How does a small protein hold on to a helical surface where oily side chains lie right beside charged ones? It has to cover the nonpolar patches, leave nearby charges with water or a partner, and fit without crowding. That is the problem posed by the PTS lactose/cellobiose transporter subunit IIA from Clostridium neonatale. Every structure here is predicted, and every verdict on binding comes from scoring those modelled interfaces, with nothing measured.

The target sequence is: MNNLELSSFKIISSVGMAKSSYIEAMNAAEKGNFDLADEKIKEGEKFFSEGHEAHSALIQQESSGDDIILDVLFCLL

The starting design, a 78-residue minibinder, is: MSPLEIARRYVERFRRAAGAPGSPRGRIAAEAERLAERMERFLRSASSPEEEARIFKIFMNYFELLDELFELVEAAES

Structure prediction before any mutation:
Amino acid sequence: MNNLELSSFKIISSVGMAKSSYIEAMNAAEKGNFDLADEKIKEGEKFFSEGHEAHSALIQQESSGDDIILDVLFCLL
Amino acid sequence: MSPLEIARRYVERFRRAAGAPGSPRGRIAAEAERLAERMERFLRSASSPEEEARIFKIFMNYFELLDELFELVEAAES
Repeated sequence: MNNLELSSFKIISSVGMAKSSYIEAMNAAEKGNFDLADEKIKEGEKFFSEGHEAHSALIQQESSGDDIILDVLFCLL
Repeated sequence: MSPLEIARRYVERFRRAAGAPGSPRGRIAAEAERLAERMERFLRSASSPEEEARIFKIFMNYFELLDELFELVEAAES
């Protein structure tokens, strides 16, 4: 896996883990377990922040962050 | 603005730019619609404004995540 694919994987993986945590939070709340829901929200927020930081870091490195994002899309296809 | 109105605005925004069903944008729009319906159903069981606020806050995290995904796809496709 090349460096571009590794960076892309980090962003997608972090957001994916946040998504999983948030789904668990909604499931827990619907079962009446709001304490577990709050715990899963905190967990999801951590993963979401990591994904957002990775994306922002790529953009801030160069204005050509759009090119990296396009390459990520092509790698996923 | 109510929780449902906020959710509908997300859905409308995503739907306006969704494109083909099954595309990344289309999948995000469909997920937002399902999320809004799920939140609406859950809010019907709320017995207090405090419970409504707890439900809304939990679901809003997921709407914000969908918005981030949408921005990622939009940037890649523009």

The binder lays its third helix along the target, from around F34 at one end to I11 and H55 at the other, while its second helix reaches M26, E30 and their neighbours. Each variant is made from the best design so far and compared with it.

What happens with N to S at position 61, where the binder's third helix rests against the target's Y22 and I41? The variant ranks about the same and is set aside. The shorter serine keeps Y22 and loses I41, while the binder's R54 gains polar contacts elsewhere. The asparagine's extra reach seems to matter little.

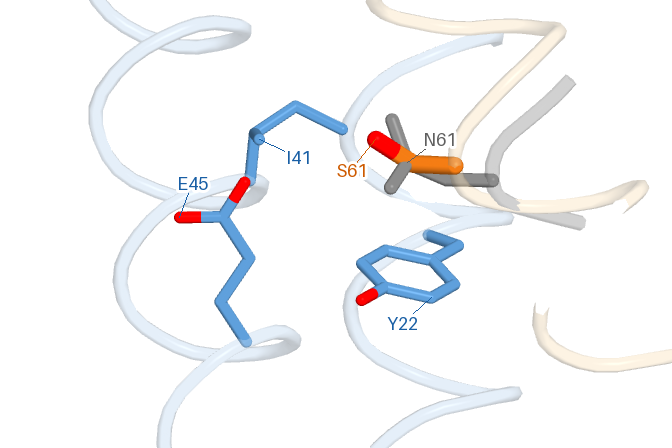
N to S at position 61 beside the target's Y22, I41 and E45, with the old side chain gray, the new one orange and target residues blue. Throughout, dashed lines are the polar contacts of just the one model drawn; the description keeps to bonds found in a majority of the models.

Further along that helix, the binder's E68 lies against the target's F48 and hydrogen bonds to H52. How does E to F at position 68 fare? It brings a predicted gain and becomes the best design so far. The phenylalanine touches the target's V15, F48, H52 and H55. Histidines offer flat rings as well as polar atoms, so an aromatic side chain can nestle among them, and this broader cover probably outweighs the lost hydrogen bond.

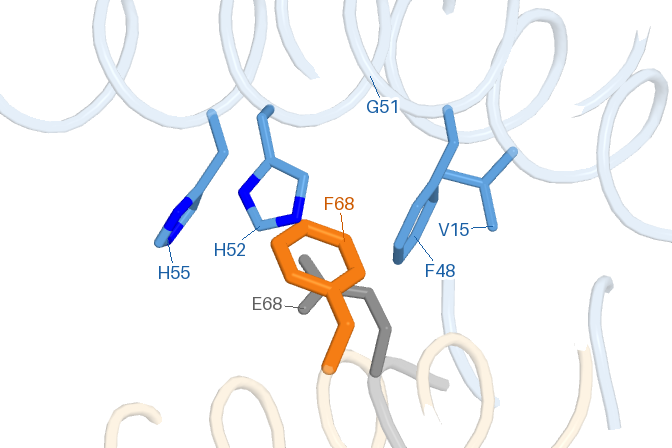
E to F at position 68, with the target's V15, F48, H52 and H55.

The binder's K57, also in the third helix, has no lasting contact with the target. Does K to R at position 57 make a difference? The ranking holds level, and lysine stays. Arginine keeps the positive charge and finds no steady partner either.

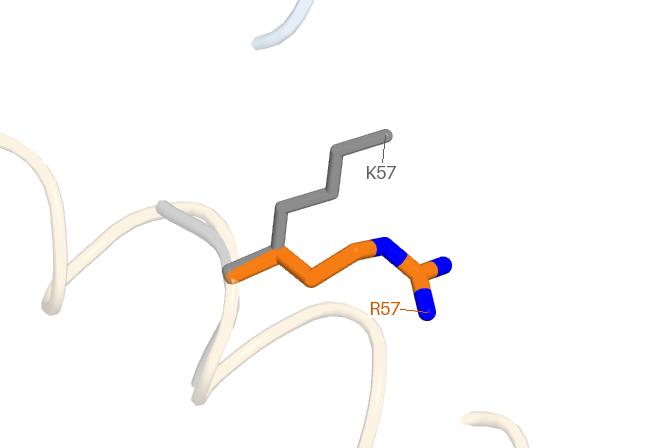
K to R at position 57, with no target residue near enough to be drawn.

What of F to Y at position 59, where the binder's ring leans on the target's M26? This variant scores alongside the best design so far and is not kept. Tyrosine retains M26, and its hydroxyl allows a hydrogen bond to the target's E30. Such a bond may only replace the ones both groups would make with water.

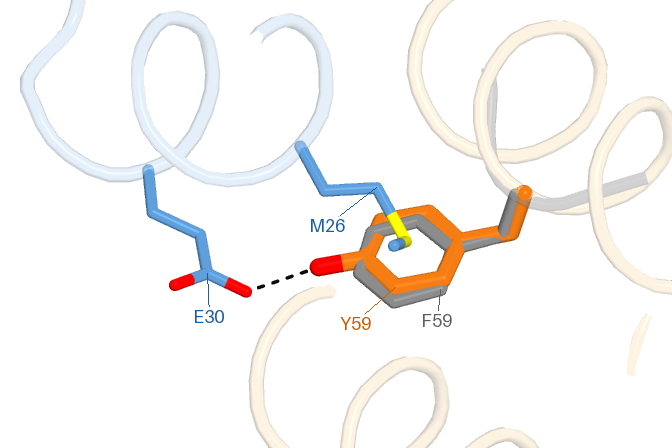
F to Y at position 59, with the target's M26 and E30.

In the best design so far, the binder's L69 touches the target's L73 and L77. What follows from putting a charge there, with L to E at position 69? The variant ranks better and takes over, carrying F68 with it. The glutamate lies against the target's V15 and forms a salt bridge with K19, which also gains the binder's E31 as a partner. Some nonpolar contacts with L77 disappear. The likely lesson is that a glutamate can do two jobs here, covering valine with its carbon stem while its tip answers the lysine's positive charge.

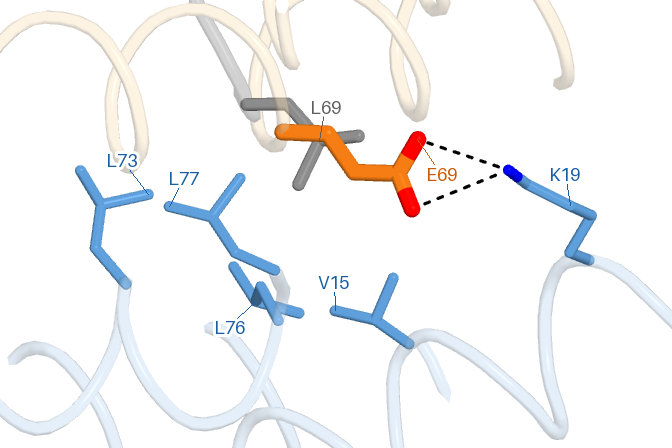
L to E at position 69, with the target's V15, K19, L73 and L77.

With F68 and E69 in place, the binder's N61 still meets the target's Y22 and I41. How does N to S at position 61 do in this setting? Again there is no real change, and asparagine remains. Serine touches Y22 alone, reinforcing the impression that this position's contact with I41 is dispensable.

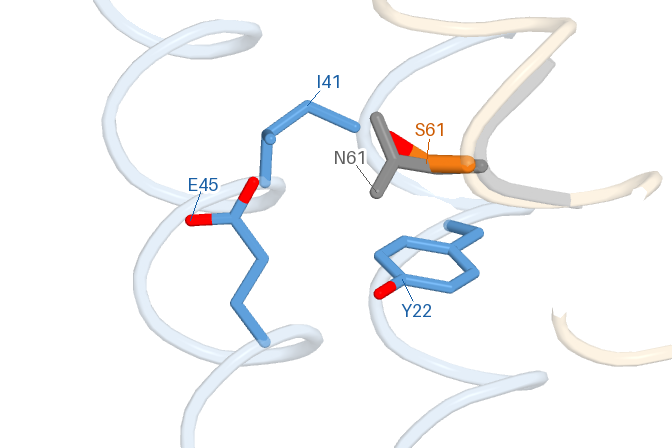
N to S at position 61, with the target's Y22, I41 and E45.

Near the end of the third helix, the binder's A75 makes no regular contact with the target. Does adding a hydroxyl, by A to S at position 75, shift the ranking? It stays about where it was, so the edit is dropped. Serine does not engage the target either, which presumably leaves the interface as before.

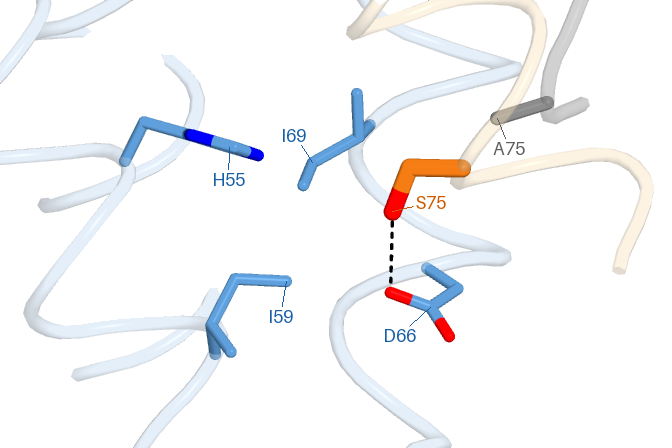
A to S at position 75, with the target's H55, I59, D66 and I69.

The binder's A20 sits in a loop, clear of the target. What comes of A to P at position 20? Neither a predicted gain nor a loss emerges, and alanine is retained. Proline restricts the backbone and can stiffen a loop, but it makes no target contact here.

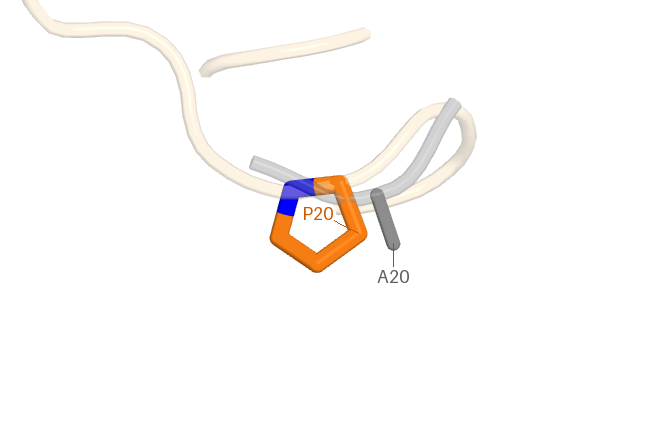
A to P at position 20, with no target residue close enough to appear.

The binder's R54, early in the third helix, lies on the target's F34, hydrogen bonds to its backbone, and forms salt bridges with D35 and D38. Where does R to I at position 54 land? About level with the best design so far, which stands. Isoleucine keeps only the F34 side-chain contact, while the binder's K57 picks up the target's I41 and N61 bonds to E45. The lost salt bridges may be worth little, or these adjustments may make up for them.

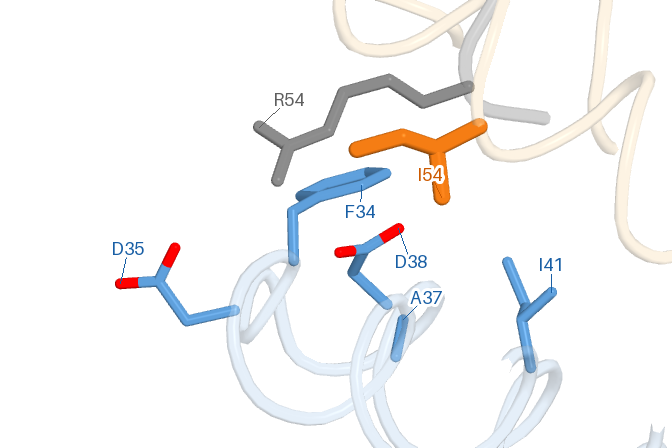
R to I at position 54, with the target's F34, D35 and D38.

The binder's L66, midway along the contact surface of the third helix, only grazes the target's K19. What is the effect of L to F at position 66? The result is a large predicted loss, and the edit is discarded. The phenylalanine makes no steady target contact, and the binder's F68 and L72 even gain the target's I11, so the contacts do not explain the fall. One possibility is that the ring disturbs the binder's own packing.

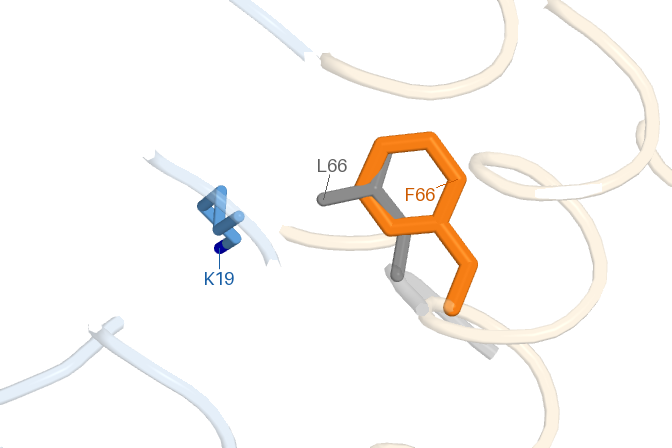
L to F at position 66, with the target's K19.

On the second helix, the binder's L35 helps cover the target's M26. How does the polar swap L to N at position 35 compare? It scores much the same and is not carried forward. Asparagine merely brushes M26, but the binder's I58, F59 and Y62 also surround that methionine, which may be why the loss is tolerated.

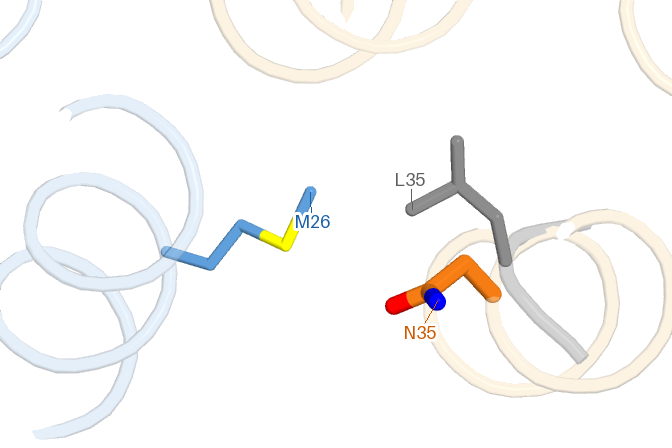
L to N at position 35, with the target's M26.

The binder's F68 sits among the target's V15, F48, H52 and H55. Now that E69 is its neighbour, what does F to E at position 68 do? The variant ranks worse, so phenylalanine stays. Glutamate keeps F48 and hydrogen bonds to H55, but gives up V15 and H52, and the binder's Y62 loses the target's Y22. With either residue at 69, then, the ring scores above the acid, probably because it covers more of this patch.

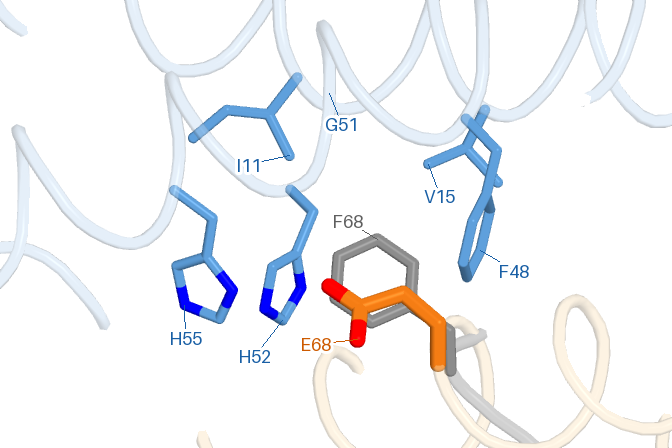
F to E at position 68, with the target's V15, F48, H52 and H55.

The binder's F42, on the second helix, spans the target's A29, E30 and F34. What about F to L at position 42? The two designs rank roughly together, and the edit is left behind. Leucine holds A29 and E30 but not F34, suggesting that the meeting of the two rings adds little.

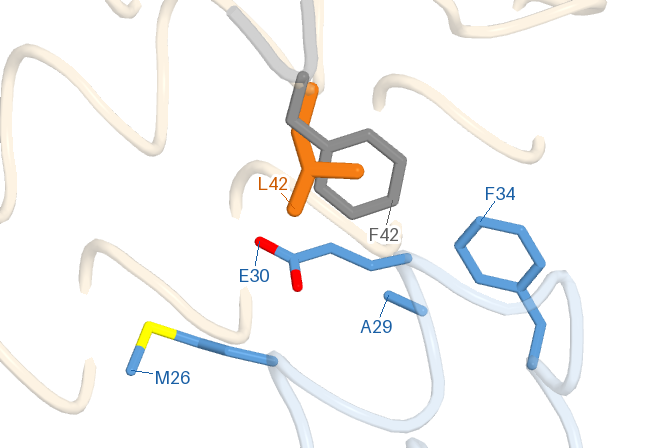
F to L at position 42, with the target's A29, E30 and F34.

Toward the start of the second helix, the binder's R27 just skims the target's L77. How does R to I at position 27 turn out? The ranking is essentially unmoved, and arginine stays. Isoleucine does settle against L77, and nearby binder residues add contacts with the target's L70, L73 and L77. The target's L77 is in a loop at the chain's end, which may be too mobile to reward extra cover.

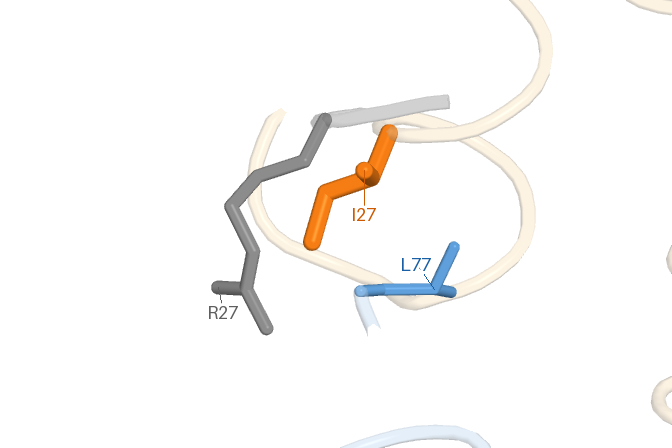
R to I at position 27, with the target's L77.

The binder's L65, in the third helix, is surrounded by the target's V15, A18, K19, Y22 and F48. What does L to F at position 65 bring? It scores far below the best design so far and is rejected. Phenylalanine touches the very same residues, so its partners alone do not account for the drop. The binder's E69 loses V15 and R38 loses M26, hinting that the larger, rigid ring crowds the pocket and shifts how the binder sits.

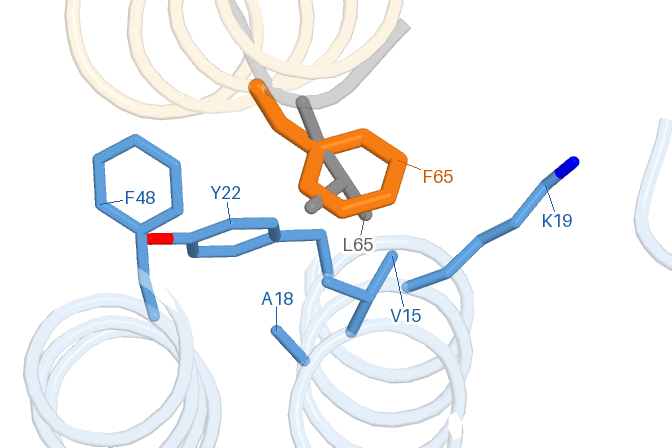
L to F at position 65, with the target's V15, A18, K19, Y22 and F48.

And what of a branched side chain, F to I at position 42, where the binder's ring meets the target's A29, E30 and F34? The outcome is a near tie, and phenylalanine remains. Isoleucine keeps E30 and trades the others for M26. Taken with the leucine variant, this suggests that several nonpolar shapes serve here.

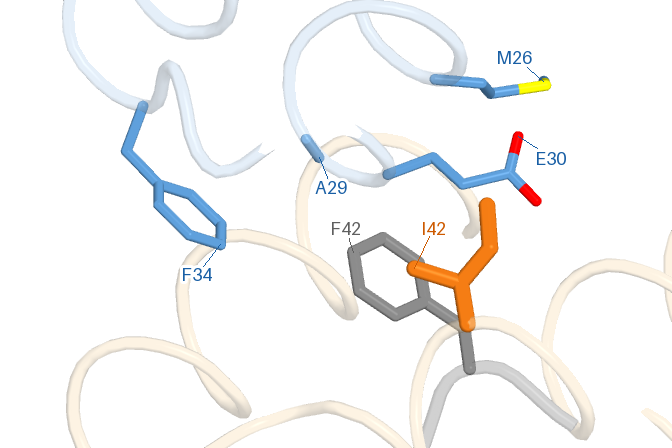
F to I at position 42, with the target's M26, A29, E30 and F34.

The best design overall carries two edits, E to F at position 68 and L to E at position 69. It ranks far better than the start, and its interface is predicted with confidence.

Its sequence is: MSPLEIARRYVERFRRAAGAPGSPRGRIAAEAERLAERMERFLRSASSPEEEARIFKIFMNYFELLDFEFELVEAAES

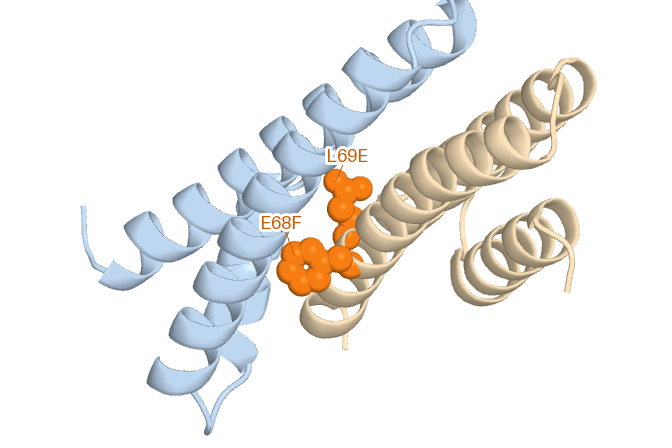
The final complex, with the target pale blue, the binder pale orange and the side chains that differ from the start as orange spheres.

What, then, does this target want? The predictions favor a helix with leucine at binder position 65, in the pocket lined by the target's V15, A18, K19, Y22 and F48. They favor an aromatic ring at 68, against F48, H52 and H55, and a glutamate at 69 to pair with K19. The binder's nonpolar I58 and aromatic Y62 cover the target's Y22 and M26 region, and R38 pairs with E30, although no variant tests those positions.

The substitutions tried at binder positions 35, 42, 54, 59 and 61 are tolerated, and neither an added hydrogen bond to the target's E30 nor more cover for L77 gives a predicted gain. What the predictions disfavor is glutamate at 68 and, most strongly, enlarging the leucine at 65 or 66 to phenylalanine.